# Shaping an antibody interface against ribosomal protein bL17

The target, bL17, is a protein of the bacterial large ribosomal subunit. The site studied here combined a helical patch, rich in charged side chains, with neighboring strands where charged and hydrophobic residues lay side by side.

Target sequence: MARKLGRTTDHRMALLRNLASDLIIHERIETTEAKAKELKSVVEKMITLGKRGDLHARRQASSFLYNQEANENESVIQKLFDDVAPRYEDRQGGYTRVLKLGARQGDGANMAIIELV

Starting antibody, heavy and light variable domains: VH: QVQLQQSGPRLVRPSQTLSLTCAISGDSINSKKAYWSWIRQSPSRGLEWLGRTRFYTKFFNDYAVSVKSRITVNPDTSRNQFTLQLNSVTPEDTALYYCARQPNRASGGLGDAFDYWGQGTLVTVSS VL: QSALTQPASVSGSPGQSITISCTGTSSDVRYVLYVNWYQQHPDKAPKVLLYENDKRPSGVSSRFSGSKSGNTASLTISGLQAEDQADYHCSSQLLKFTWVFGGGTKLTVL

All structures were modelled, and every verdict on binding came from a calculation on the predicted interface, with nothing measured. Antibody residues are labelled heavy or light and numbered sequentially along each chain; all others belong to the target. Each mutant was built on and compared with the working design, the best up to that point.

## The third loops, CDR-L3 and CDR-H3

The first mutant had asparagine in place of light Leu95, which rested against target Arg28. It ranked about level with the start and was set aside. The asparagine found no lasting partner, suggesting that leucine's contact was worth little here.

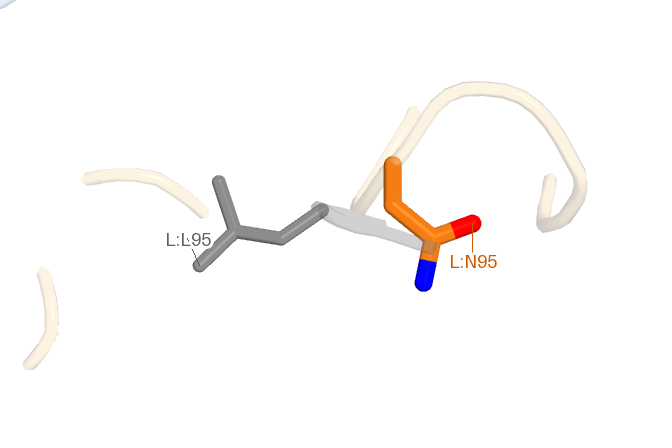
Asparagine in place of light Leu95, with the old binder laid onto the new pose (old side chain gray, new orange, target residues blue when near enough to draw, though none was here). Dashes in these pictures mark polar contacts in a single prediction; only those that persist from model to model count as bonds in the text.

Next came serine in place of heavy Asn104, proline in place of heavy Arg105, and aspartate in place of light Gln93. The asparagine had touched Arg87, and the glutamine's backbone had hydrogen-bonded to Arg28. The arginine had bonded to Glu115 and the Leu116 backbone, but sat near positively charged Arg28 and Arg97.

This mutant ranked far better and became the working design. The pose shifted: serine lost contact, proline met Val117, and aspartate added a salt bridge to Arg28. Better charge matching around Arg28 probably helped, though no swap could be credited alone.

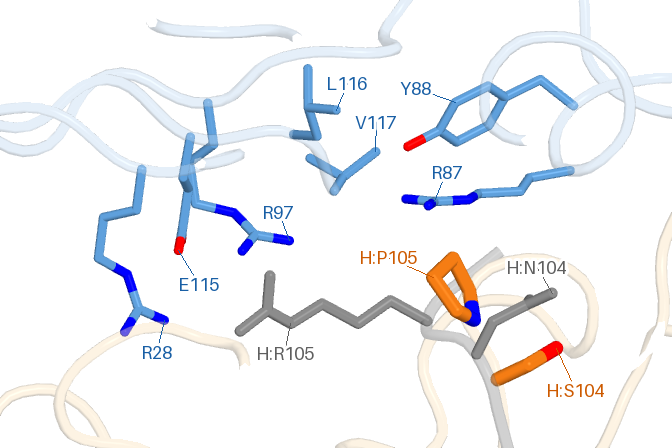
Proline in place of heavy Arg105 and serine in place of heavy Asn104, with target Arg28, Arg87, Arg97, Glu115 and Val117.

## The heavy chain beside Asp82

Proline in place of heavy Tyr35, which grazed Arg87, came with phenylalanine in place of heavy Thr57, which lay against Asp82 and Pro86 and hydrogen-bonded to the Asp82 backbone. The calculation strongly disfavored the pair. Phenylalanine kept only the packing against Asp82, and proline made no stable contact. The lost bond, or backbone strain from proline, may have been responsible.

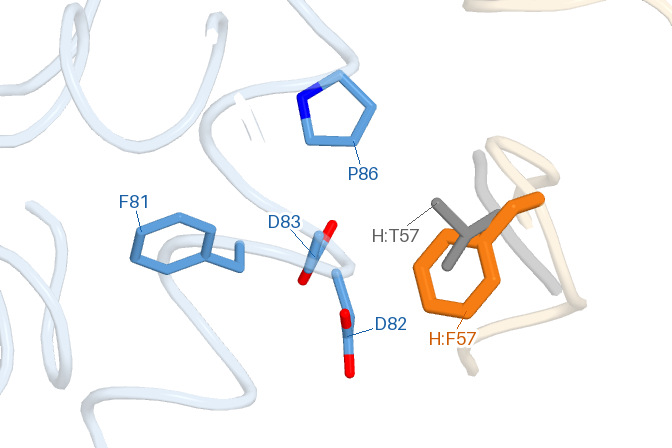
Phenylalanine in place of heavy Thr57, with target Phe81, Asp82, Asp83 and Pro86.

## The light chain over the strands

Another mutant combined asparagine in place of heavy Gly108, which had no regular partner, with tryptophan in place of light Leu33, a CDR-L1 residue nestled against Arg28, Leu99 and Ile113. It scored far below the working design. Asparagine stayed out of contact, while tryptophan traded Arg28 for Leu101, and neighboring light Tyr34 lost Arg97 and Leu99. The bulky ring plausibly crowded this patch.

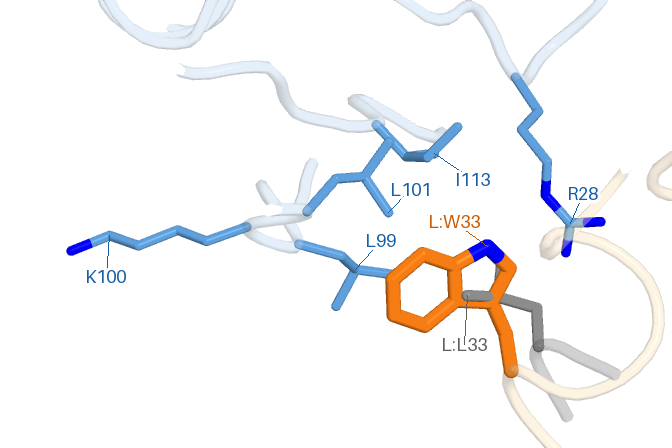
Tryptophan in place of light Leu33, with target Arg28, Leu99, Leu101 and Ile113.

Aspartate in place of light Tyr34 was paired with glutamine in place of light Asp93, the partner of Arg28. The tyrosine had covered Leu99 and hydrogen-bonded to Arg97 and Glu115. This mutant ranked worse. A new salt bridge from light Asp34 to Arg97 apparently could not repay the loss of tyrosine's packing and the bridge to Arg28.

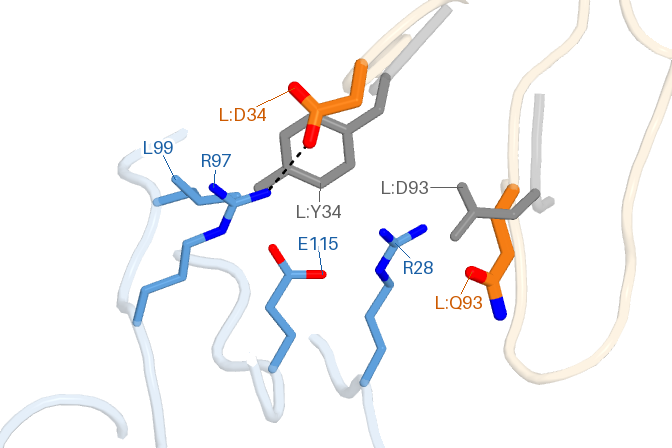
Aspartate in place of light Tyr34 and glutamine in place of light Asp93, with target Arg28, Arg97, Leu99 and Glu115.

A single swap put threonine in place of light Lys96, which lay along Glu27 and Arg28, formed a salt bridge with Glu115 and hydrogen-bonded to the Leu116 backbone. The result was expected to be a weaker binder. Threonine merely brushed Arg28, so lysine's reach and charge seemed to outweigh any repulsion from that arginine.

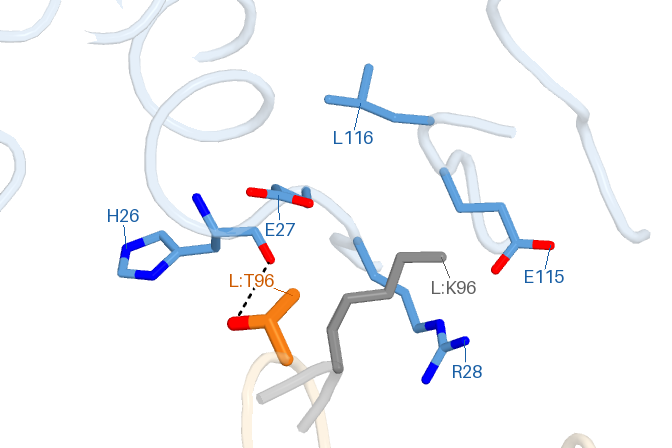
Threonine in place of light Lys96, with target Glu27, Arg28, Glu115 and Leu116.

## The margins of CDR-H1 and CDR-L1

Serine in place of heavy Asn30, which had no steady contact, accompanied histidine in place of heavy Tyr35, which skimmed Arg87. The calculation favored this mutant, and it became the working design. Neither new residue held on to the target, so the contacts did not explain the gain.

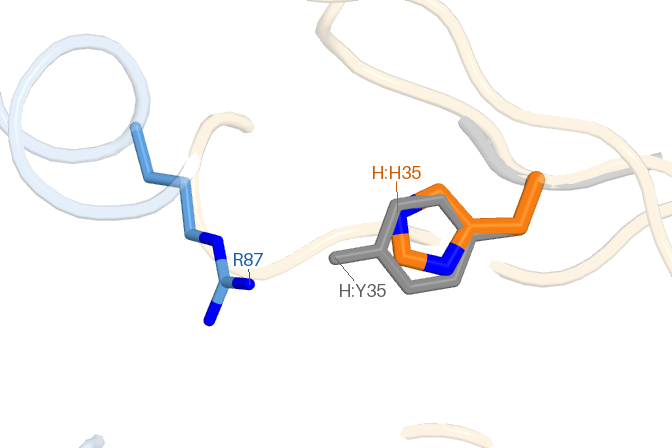
Histidine in place of heavy Tyr35, with target Arg87.

Then came isoleucine in place of light Val32, another residue without a regular partner. The ranking hardly moved, and valine stayed. Isoleucine also remained clear of the target, probably leaving its extra carbon little to do.

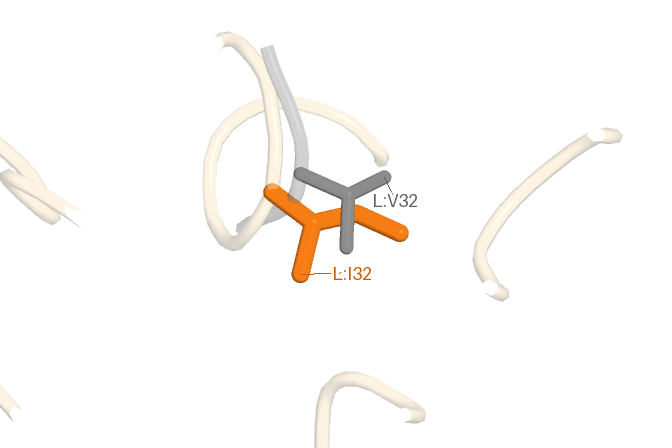
Isoleucine in place of light Val32, with no target residue near enough to draw.

## Around Leu99 and Arg28

One mutant carried methionine in place of light Leu33, leucine in place of light Tyr34, and asparagine in place of light Phe97. The first two old residues had shared Leu99 among their strand contacts, and the phenylalanine had leaned on Glu27. It scored about the same and was not kept. Methionine retained Leu99 and Ile113, leucine touched Arg97, and asparagine hydrogen-bonded to Glu27. These contacts may have offset the loss of tyrosine's hydrogen bonds.

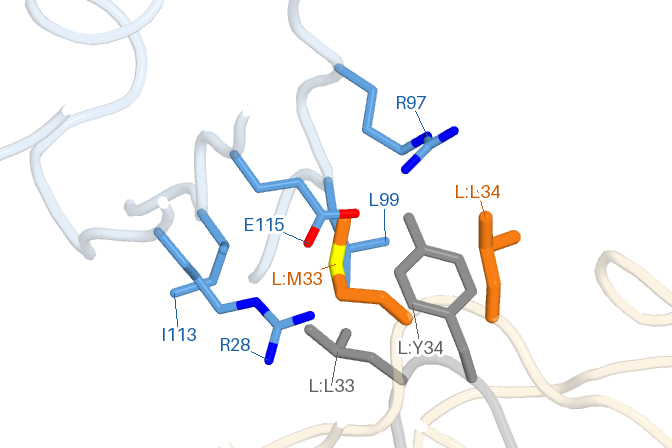
Methionine in place of light Leu33 and leucine in place of light Tyr34, with target Arg97, Leu99, Ile113 and Glu115.

Valine in place of heavy Phe60, which lay against Asp82 and Asp83, joined swaps at two of Arg28's partners: valine in place of light Leu33 and asparagine in place of light Asp93. The combination was disfavored. Heavy Val60 lost contact, light Val33 reached only Leu99, and asparagine replaced the salt bridge with a hydrogen bond. Shorter reach and lost charge could both have contributed.

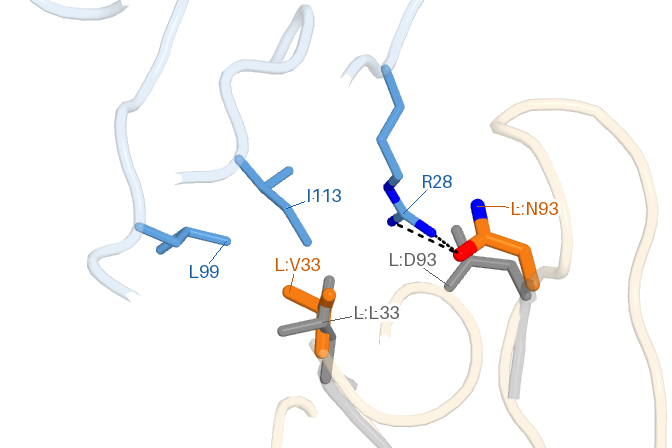
Valine in place of light Leu33 and asparagine in place of light Asp93, with target Arg28, Leu99 and Ile113.

The next set was leucine in place of light Val29, leucine in place of light Asp93, and histidine in place of light Lys96. The valine had touched Leu101, and the charged residues had paired with Arg28 and Glu115. This mutant ranked far worse. Light Leu29 lost contact, light Leu93 kept only its backbone bond, and histidine settled against His26. Losing both salt bridges was a likely cause.

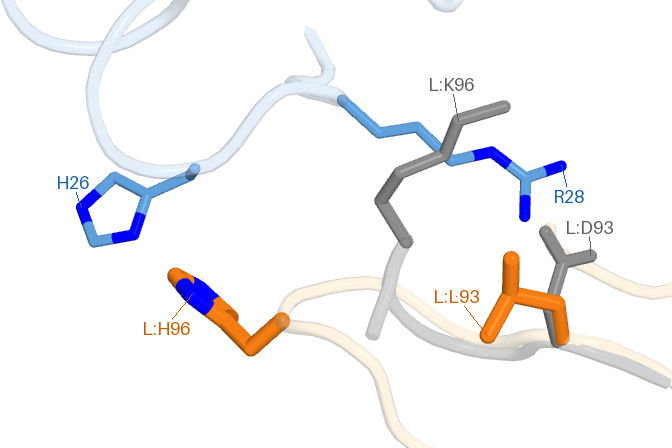
Histidine in place of light Lys96 and leucine in place of light Asp93, with target His26 and Arg28 and the old binder laid onto the new pose.

Glycine in place of light Leu33 came with asparagine in place of light Leu94 and glutamate in place of light Lys96. The old residues had, respectively, covered Leu99 and Ile113, grazed Arg28, and paired with Glu115. A much weaker binder was predicted. In a shifted pose, glycine scarcely reached Leu99, asparagine still grazed Arg28, and glutamate had no partner. Lost packing and repulsion from Glu115 may have acted together.

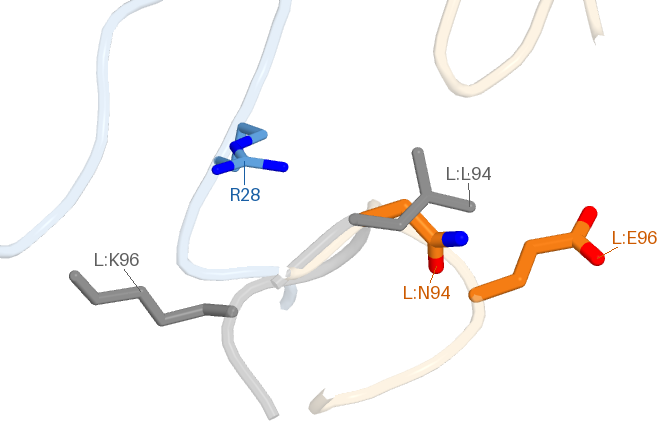
Glutamate in place of light Lys96 and asparagine in place of light Leu94, with target Arg28 and the old binder laid onto the new pose.

## From CDR-H2 across to CDR-L3

Another mutant had glutamate in place of both heavy Arg54 and heavy Pro105, plus methionine in place of light Val29. The arginine had formed a salt bridge with Asp83, the proline had skimmed Arg87, Tyr88 and Val117, and the valine had met Leu101. It scored far below the working design. No reliable pose emerged, so repulsion between the new glutamates and the target's acidic residues remained only a guess.

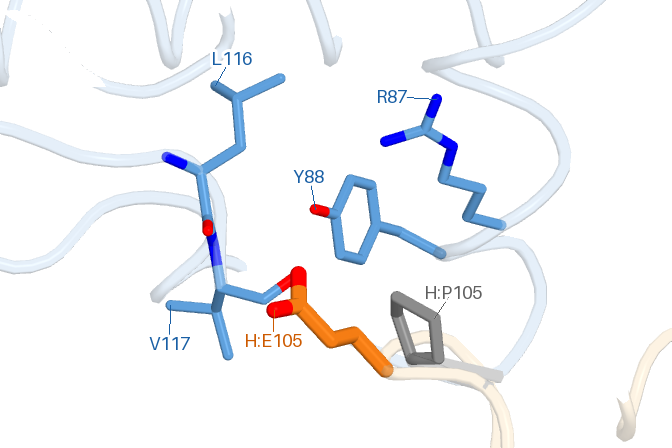
Glutamate in place of heavy Pro105, laid onto the earlier design's pose, with target Arg87, Tyr88, Leu116 and Val117.

Tyrosine in place of heavy Phe60 was combined with glutamate in place of light Leu95 and asparagine in place of light Phe97. The heavy ring had touched Asp82 and Asp83, the light ring Glu27, and the leucine by now nothing consistently. The calculation showed no clear preference, so the working design stood. Tyrosine hydrogen-bonded to the Asp82 backbone and asparagine to Glu27, while glutamate brushed Arg28. Packing seemed to have been traded for polar contacts of similar worth.

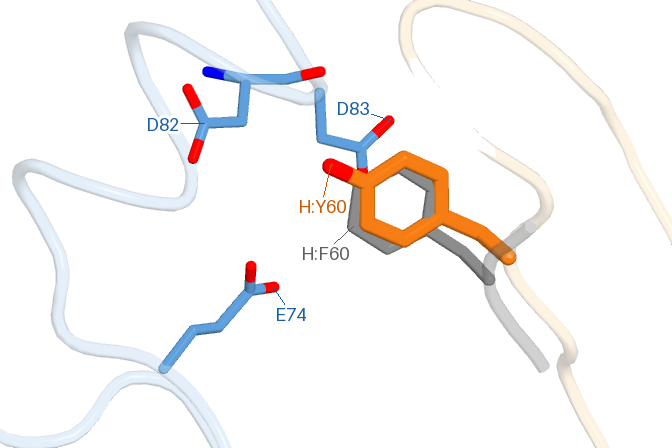
Tyrosine in place of heavy Phe60, with target Glu74, Asp82 and Asp83.

Asparagine in place of light Leu95 was then tried again, now with the leucine lacking a partner. It ranked better and was carried forward. The asparagine only grazed Arg28, but light Tyr31 gained a hydrogen bond to Glu30 and packing against Glu30 and Leu101, while light Asp93 lost its backbone bond. The benefit was probably indirect and dependent on earlier swaps, since the same change had been neutral at the start.

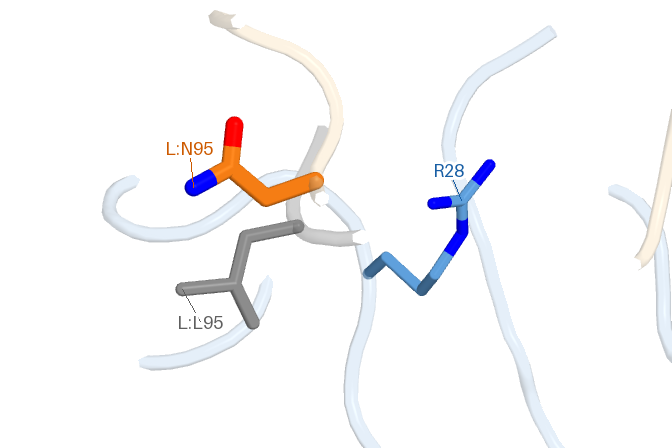
Asparagine in place of light Leu95, with target Arg28.

## The whole interface

That mutant was the best overall, ranking far better than the start with a confidently predicted interface. It carried heavy Ser30, heavy His35, heavy Ser104, heavy Pro105, light Asp93 and light Asn95.

Final design: VH: QVQLQQSGPRLVRPSQTLSLTCAISGDSISSKKAHWSWIRQSPSRGLEWLGRTRFYTKFFNDYAVSVKSRITVNPDTSRNQFTLQLNSVTPEDTALYYCARQPSPASGGLGDAFDYWGQGTLVTVSS VL: QSALTQPASVSGSPGQSITISCTGTSSDVRYVLYVNWYQQHPDKAPKVLLYENDKRPSGVSSRFSGSKSGNTASLTISGLQAEDQADYHCSSDLNKFTWVFGGGTKLTVL

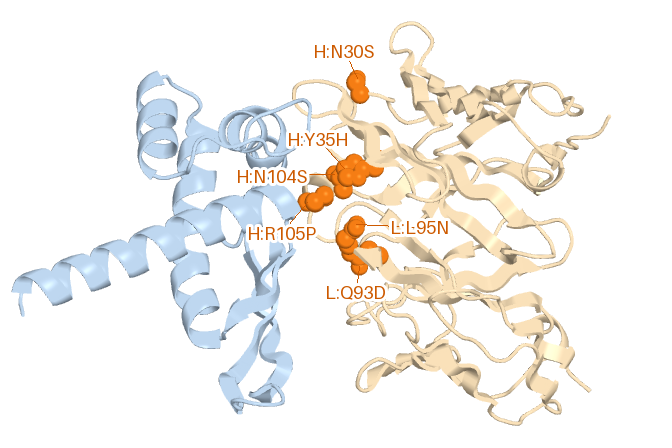
The final complex, with the target pale blue, the antibody pale orange and side chains that differed from the start as orange spheres.

The predictions favored matched charges in CDR-L3: a long, positive light Lys96 reaching Glu115, and an acidic light Asp93 facing Arg28, although only the lysine was tested alone. Beside them, light position 95 did better with asparagine than leucine once the other swaps were present. Over Leu99 and Ile113, light position 33 appeared to suit a medium-sized hydrophobic residue, leucine or methionine. Light Tyr34 and light Phe97 were replaceable in some combinations.

On the helical side, the favored design kept heavy Arg54 paired with Asp83, heavy Thr57 bonded to the Asp82 backbone, and an aromatic ring at heavy position 60. At heavy position 105, it used a compact, uncharged residue against Val117.

Judging mostly from combined swaps, the predictions argued against removing either CDR-L3 salt bridge, placing a small or very bulky residue at light position 33, or putting a charge at heavy position 105.